Reading a binder against an outer membrane beta-barrel from Colwellia psychrerythraea

Our target is an outer membrane protein beta-barrel domain-containing protein from the bacterium Colwellia psychrerythraea. Proteins of this family are barrels of beta strands, typically with a greasy outer belt where they sit in the membrane.

The target's sequence: MILVFSTASMAENSENISVGFGLDHGFLGGKYAINRDKNKYYAALGVLSYSSESGIGLGYGLGWERLIFESNHSAGLFLGTVAATLKSESAITYYGMSANYNYYFSGYSNSSFVLGASVYSGVTSEDVYDKNTSGLLIKIAYQW

The binder is a small helical protein of 74 residues, and this is our first template: DEEEEEEEILREAREIASKILKEAKKQEKEGKMSPAIVAMIEAALRSLLRIAREGDPEVALEFLKSFLDFLQNN

The predicted pose of the binder on its target:
């Protein structure tokens, strides 16, 4: 029995999910990916921010990554939520992009722990002093 | 009671994270893991522990246990 979400030696396309901590997982959440050869296209959804007063702020976005060296390394881009600042009654969400590097301990196309880094830049339309933000985030996840 | 349970889970998570770092440094000494990856592991662990209190500490703990098991059996 072959599942739709599994990779087979005769198939050129695959789909997978991963969960973890990172911008490409909605900060703390999941990533659904469609694989086409060396490319991975994905959507992310997770929890970007939380406080008892502002509630849960969602993290989300779309991205792409590509195998770049050997079987373990990829680089890519993400568009979506990149940061949040908590205010007394609300969360201020920054939207933008990040450049990402990933290291797949067991290989890009395999079930694997993933370690990575993202450099991001984003903006908010909210009325705040800091309308821009940038930074670096180290990430860790597990891909099936 | 819930706060006490949460603190025990977080304490265990910190203990597992310490074991992960020790294993990563051991693999570095053995030439099995680059210093850059060890540094990234340490940074990732610090970030995960920082947000575990804000999220679901039990999920964070289980993730850390799985990662430790992976490193010890790889």
């Amino acid at each position: 029995m072959i599942l739709v979400f599994s990779t087979a030696s005769m198939a050129e396309n695959s789909e997978n999910i991963s969960v973890g901590f990172g911008l490409d997982h909605g900060f703390l959440g999941g990533k659904y990916a469609i694989n086409r050869d060396k490319n991975k296209y994905y959507a992310a959804l997770g929890v970007l921010s939380y406080s008892s007063e502002s509630g849960i702020g969602l993290g989300y976005g779309l991205g792409w990554e590509r195998l770049i060296f050997e079987s373990n390394h990829s680089a890519g881009l993400f568009l979506g939520t990149v940061a949040a600042t908590l205010k007394s009654e609300s969360a201020i969400t920054y939207y933008g992009m990040s450049a990402n590097y990933n290291y797949y301990f067991s290989g890009y196309s395999n079930s694997s722990f993933v370690l990575g880094a993202s450099v991001y830049s984003g903006v908010t339309s909210e009325d705040v002093y800091d309308k821009n933000t940038s930074g670096l985030l180290i990430k860790i996840a597990y891909q099936w | 009671d819930e706060e006490e349970e949460e603190e025990e889970i977080l304490r265990e998570a910190r203990e597992i994270a310490s074991k992960i770092l020790k294993e990563a440094k051991k693999q570095e000494k053995e030439g099995k893991m680059s210093p850059a990856i060890v540094a990234m592991i340490e940074a990732a662990l610090r970030s995960l522990l920082r947000i575990a209190r804000e999220g679901d500490p039990e999920v964070a703990l289980e993730f850390l246990k799985s990662f430790l098991d992976f490193l010890q059996n790889n």

How does it sit? Two of its helices face the target. On helix 2, I37, M40, I41, A43, A44, S47 and I51 meet a largely greasy surface: Y101, Y103, L115, G116, I138 and I140 on the strands, with F21 nearby and F27 and F105 in loops. On helix 3, F63, F67 and F70 gather around the target's F113, reaching F105, I140 and A141 as well. D56, in the loop between these helices, and V59, early in helix 3, have no steady contact with the target.

Everything here is computed, not measured: the structures are predictions, and each verdict rests on how a structure prediction model rates the interface, with no laboratory assay behind it. Whether any of these designs really binds is unknown. Each variant is judged against the template, the best design so far, and a swap is kept only if the variant beats it.

Problem: Start on helix 2, near its end. Would you expect the I51F swap to improve or spoil binding to the target?

Solution: It is predicted to spoil it, plainly though not drastically. In the template, I51 rests against the target's F21 and F27. With F51 the modelled complex has no reliable placement, so no new contacts can be read. A likely reason is size: phenylalanine is bulkier than the isoleucine already fitted there. The template stays as it was.

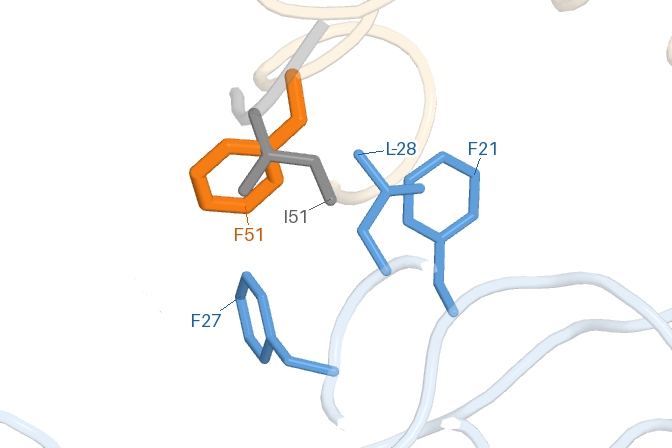
The binder's I51F swap, with the old side chain in gray, the new one in orange and the target's F21, F27 and L28 in blue. The close-ups each come from a single predicted structure, whose polar contacts are dashed; the description keeps to bonds found in a majority of the models.

Problem: Now take three swaps at once: I41V and I51T on helix 2, F67Y on helix 3. Do they leave the binding affinity of the binder intact?

Solution: No, predicted affinity drops, and by a large margin. I41 touches the target's F105, I51 touches F21 and F27, and F67 touches F105, F113 and I140. None of these contacts can be confirmed in the variant, whose pose is unreliable. Two of the swaps bring a hydroxyl group to a greasy surface, which may be part of the cost, but the three cannot be separated. The template is unchanged.

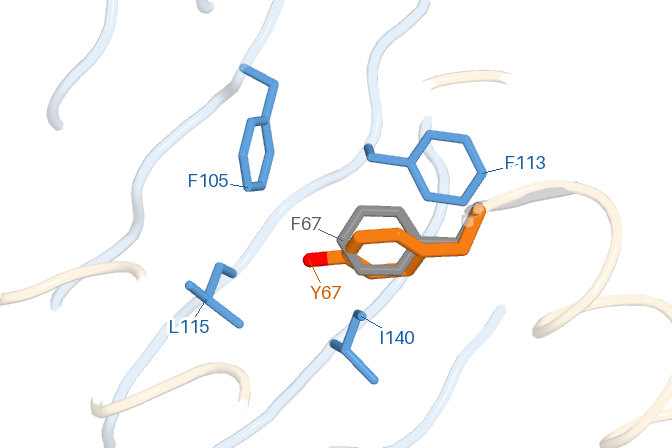
The binder's F67Y swap laid onto the earlier design's pose, near the target's F105, F113, L115 and I140.

Problem: Move to the loop and the start of helix 3, with D56F, V59P and F63M together. Is this variant a weaker or stronger partner for the target?

Solution: Stronger, the prediction says, by a plain margin. D56 had no steady contact, whereas F56 reaches the target's L28. P59 makes only marginal contact with F21. M63 keeps F113 and I140, gives up A141 and gains F21, while the unchanged L48 now meets I140. Replacing a charged side chain with a greasy one beside L28 plausibly helps, though the three swaps share the credit. All three are carried forward in the new template.

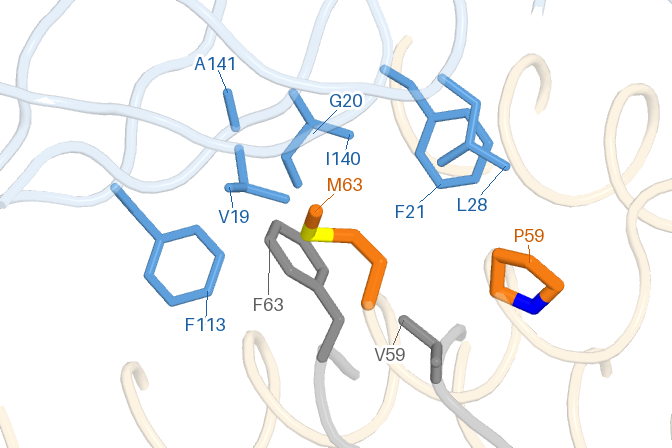
The binder's F63M and V59P swaps, with the target's V19, G20, F21, L28, F113, I140 and A141.

Problem: L48, on helix 2, now lies against the target's F21 and I140. Would L48W be a gain or a loss for binding?

Solution: A loss, and a large one by prediction. What makes this instructive is that W48 still touches both F21 and I140. Keeping the same neighbours is evidently not enough. The contact list doesn't show what goes wrong, but tryptophan is much larger than leucine, and crowding is a reasonable suspicion. L48 stays.

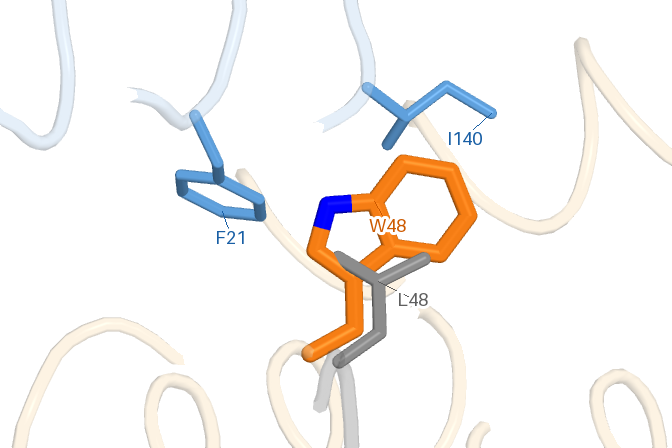
The binder's L48W swap beside the target's F21 and I140.

Problem: Helix 3 again, with P59I, M63V and F70S. I would like you to tell me whether this set tends to improve or spoil binding.

Solution: It tends to spoil it, with a far weaker interface predicted. M63 had been touching the target's F21, F113 and I140, and F70 had been touching F105 and F113; P59 contributed little. The variant's pose is too uncertain to show what replaces them. Serine is small and polar where F70 offered a broad aromatic face, so lost greasy contact may matter, but no single swap can be blamed. The template holds.

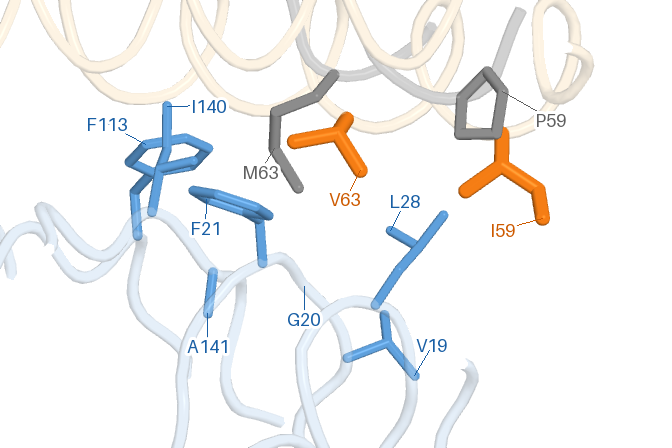
The binder's M63V and P59I swaps, with the target's V19, G20, F21, L28, F113, I140 and A141.

Problem: Try I41K and A43T on helix 2 with F67I on helix 3. Does the binder's affinity survive intact?

Solution: No, it is predicted to fall steeply. I41 met F105, A43 met I138, and F67 met F105, F113 and I140, all on the target. After the swaps no dependable pose remains to compare. A lysine's charge is poorly suited to a greasy surface, which may contribute, yet the other two swaps arrive with it. Nothing is carried forward.

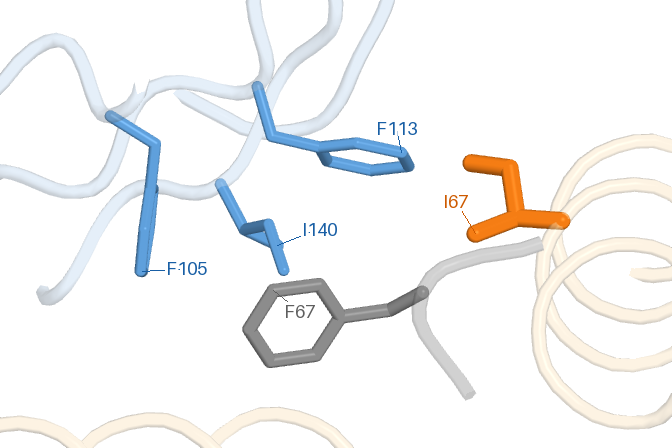
The binder's F67I swap laid onto the earlier design's pose, near the target's F105, F113 and I140.

Problem: Next come L48A on helix 2, F56A in the loop and S66P on helix 3. Is this variant a weaker or stronger partner?

Solution: Weaker, it appears, and predicted to be so by a wide margin. L48 had reached the target's F21 and I140, F56 had reached L28, and S66 had been against F113. None of these can be traced with confidence afterwards. Two swaps cut a greasy side chain down to a methyl group, so lost contact area is a fair inference, with the share due to S66P unknown. The template remains.

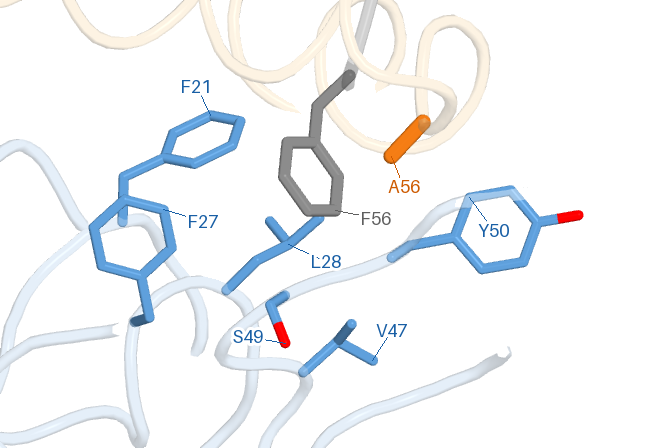
The binder's F56A swap, with the target's F21, F27, L28, V47, S49 and Y50.

Problem: What about L48F and R50Q on helix 2, together with F67M on helix 3? Would they be a gain or a loss?

Solution: A loss, again predicted to be large. L48 and F67 both hold the target's I140, with F21 beside the first and F105 and F113 beside the second; R50 has no steady contact. The new pose cannot be trusted. Both contacting swaps stay greasy, so greasiness alone doesn't secure the interface; shape or size may count too. The trio cannot be untangled, and the template stands.

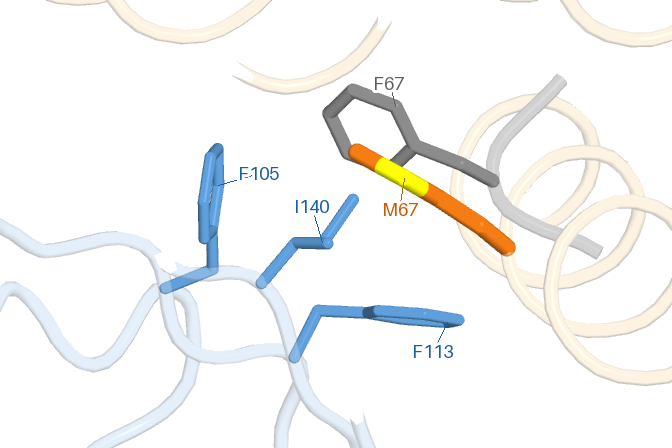
The binder's F67M swap near the target's F105, F113 and I140.

Problem: Consider I41K on helix 2, F56R in the loop and F70S on helix 3. Does this set tend to improve or spoil binding?

Solution: It is expected to spoil it badly. I41 and F70 both touched the target's F105, F70 also touched F113, and F56 touched L28. The variant offers no reliable pose. Two greasy side chains become charged and a third becomes polar, a poor match for such neighbours, though which swap costs most stays open. The template is kept.

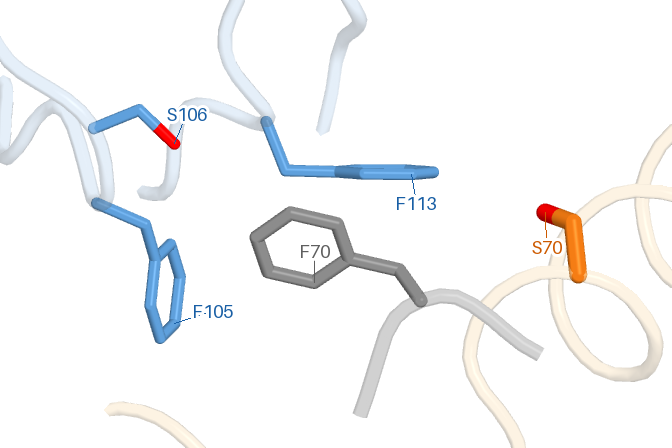
The binder's F70S swap laid onto the earlier design's pose, near the target's F105, S106 and F113.

Problem: Suppose three side chains are trimmed: S47A and L48V on helix 2, F67A on helix 3. Is affinity left intact?

Solution: No, predicted affinity drops sharply. S47 only grazed the target's I138, but L48 held F21 and I140, and F67 held F105, F113 and I140. No trustworthy contacts can be read in the variant. Going from phenylalanine to alanine removes a whole aromatic ring, a probable part of the loss, but not one proved here. The template is untouched.

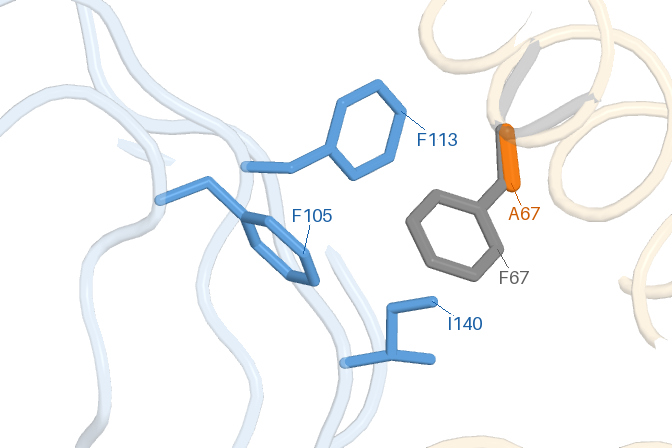
The binder's F67A swap laid onto the earlier design's pose, near the target's F105, F113 and I140.

Problem: Now S47A by itself, on helix 2. Is the variant a weaker or stronger partner for the target?

Solution: Weaker, by a plain margin in the prediction. S47 had only a slight touch on the target's I138; A47 settles against F21 instead. Elsewhere, M63 lets go of F113. That lost contact may help account for the result, but why so small a swap should cause it, the contacts don't say. S47 stays.

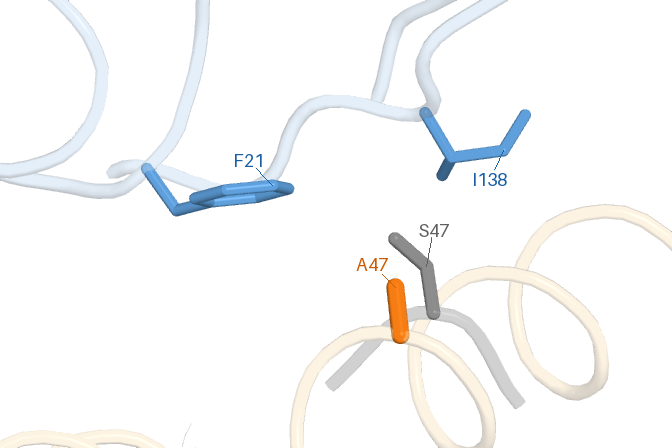
The binder's S47A swap beside the target's F21 and I138.

Problem: M40 sits on helix 2, touching the target's Y101, L115 and G116. Would M40L be a gain or a loss?

Solution: A gain, and a large one by prediction. Curiously, L40 itself keeps only L115, so it touches less than M40 did. Meanwhile the unchanged F67 picks up L115. Perhaps the more compact leucine suits the surroundings better than the longer, more flexible methionine. Since this swap stands alone, the predicted gain belongs to it, and L40 joins the template.

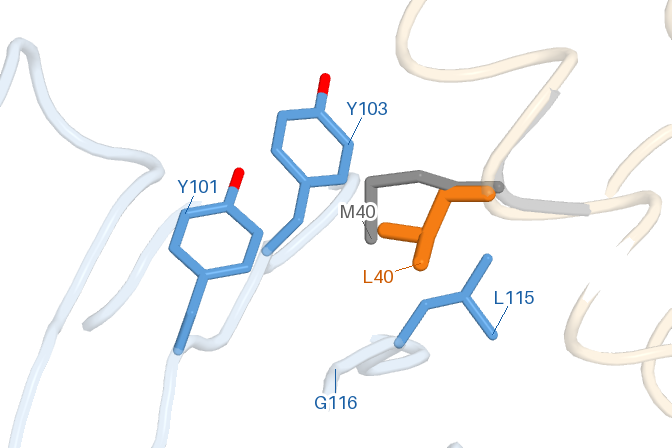
The binder's M40L swap, with the target's Y101, Y103, L115 and G116.

Problem: Stay at that position with L40I, adding I41F on helix 2 and F70L on helix 3. Improve or spoil?

Solution: Spoil, with a far weaker interface predicted. L40 had been on the target's L115, I41 on F105 and L115, and F70 on F105 and F113. None survives in a pose that can be trusted. All three replacements are greasy, so polarity is not the explanation; altered side-chain shape may be, but the swaps are confounded. L40 stays in the template, as do I41 and F70.

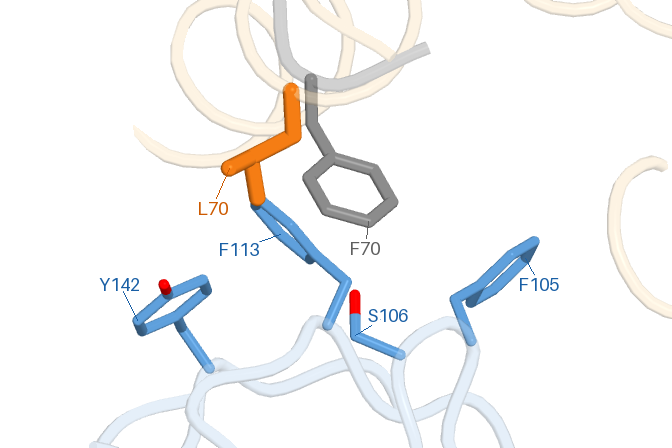
The binder's F70L swap laid onto the earlier design's pose, near the target's F105, S106, F113 and Y142.

Problem: I41 on helix 2 touches the target's F105 and L115. If I41S replaces it with something small and polar, is affinity left intact?

Solution: No, predicted affinity actually increases, by a plain margin. S41 keeps only a faint contact with F105 and L115, so the contacts alone don't explain the gain. One cautious inference is that a bulky greasy side chain isn't required here. As a lone swap, I41S earns its own credit, and S41 goes into the template.

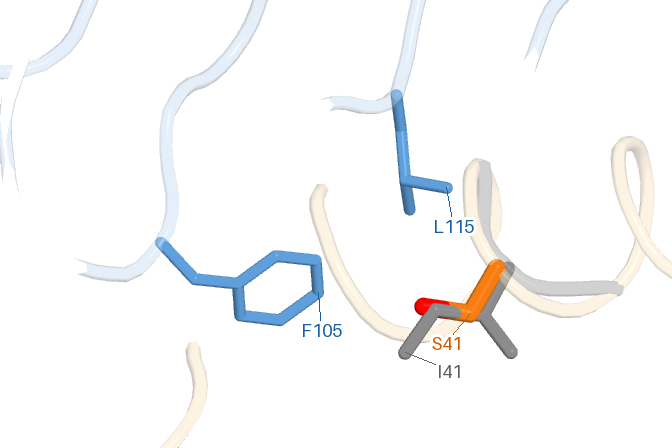
The binder's I41S swap beside the target's F105 and L115.

Problem: Return to I51F, now accompanied by V38H on helix 2 and S66P on helix 3. A weaker or a stronger partner?

Solution: Weaker, plainly so by prediction. F51 keeps the target's F21 and F27 and adds L137, and P66 stays on F113. H38, like V38, has no steady contact. L40 gains I138, while M63 loses F21. More contacts at position 51 don't bring a better result, which again fits the idea that phenylalanine is too large there, though its companions may share the blame. The template stays.

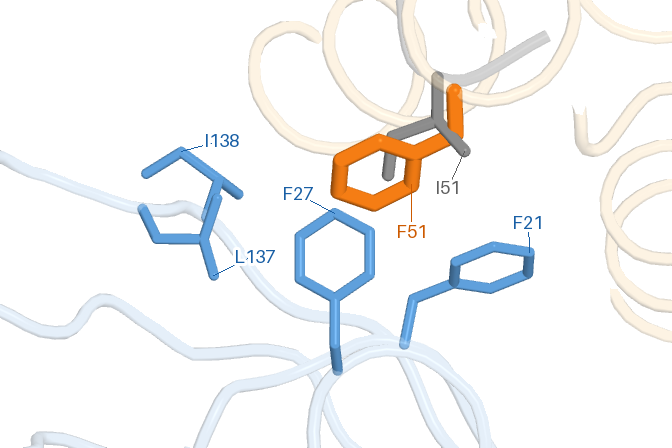
The binder's I51F swap, with the target's F21, F27, L137 and I138.

Problem: Take I37M on helix 2, F56W in the loop and S66W on helix 3. A gain or a loss for binding?

Solution: A loss, predicted to be large. In the template I37 touches the target's Y103 and F105, F56 touches F27, L28 and V47, and S66 touches F113. The variant has no dependable pose. Two of the swaps install bulky tryptophans, so crowding is possible, but no swap is tested alone. The template is retained.

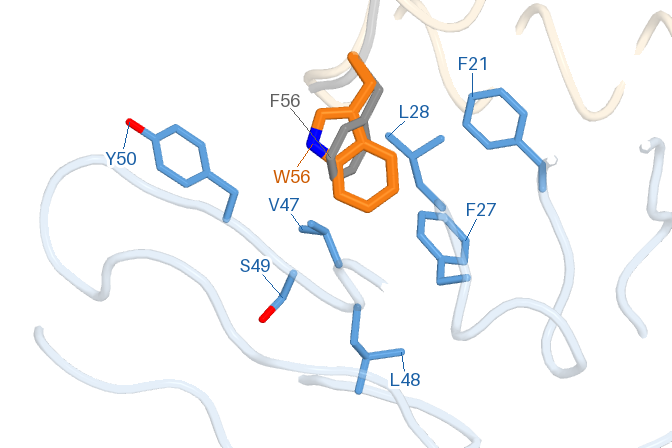
The binder's F56W swap laid onto the earlier design's pose, near the target's F21, F27, L28, V47, L48, S49 and Y50.

The best design overall is therefore the template carrying D56F, V59P, F63M, M40L and I41S, predicted to be far better than the starting design: DEEEEEEEILREAREIASKILKEAKKQEKEGKMSPAIVALSEAALRSLLRIAREGFPEPALEMLKSFLDFLQNN

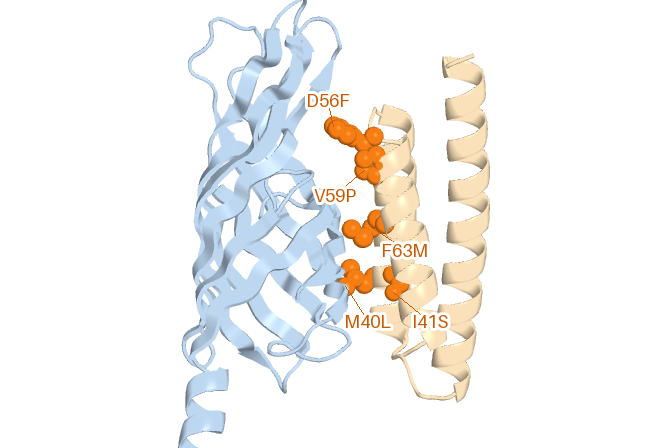
The whole complex, with the target in pale blue, the binder in pale orange and the side chains that differ from the start as orange spheres.

So what does this target want from a binder? The predictions favor a snug, mostly greasy face across helices 2 and 3. At its centre, F67 reaches the target's F105, F113, L115 and I140, and F70 supports it on F105 and F113. Every set that changes either phenylalanine does far worse, so keeping both aromatics is the safer choice, though neither was tested alone.

On helix 2, position 40 favors leucine over methionine, the clearest single improvement. Position 48 wants leucine: tryptophan fails alone, and alanine, phenylalanine and valine all fail in company. Position 51 favors isoleucine, with phenylalanine predicted worse both alone and in a set. Serine is favored over alanine at 47 and over isoleucine at 41, so not every contact position needs a greasy side chain. I37 and A43 are best left alone, on thinner evidence.

At the loop and the start of helix 3, the predictions favor F56, P59 and M63 as a group; their separate contributions are unknown. F56 offers a greasy partner to F27, L28 and V47, and the sets replacing it with alanine, arginine or tryptophan all fall far behind.

What should be avoided? Be wary of charge facing this greasy surface, of trimming the large contact residues, and of adding bulk where a side chain already fits. Above all, don't simply count contacts: W48 keeps its neighbours and loses, while L40 touches fewer and gains.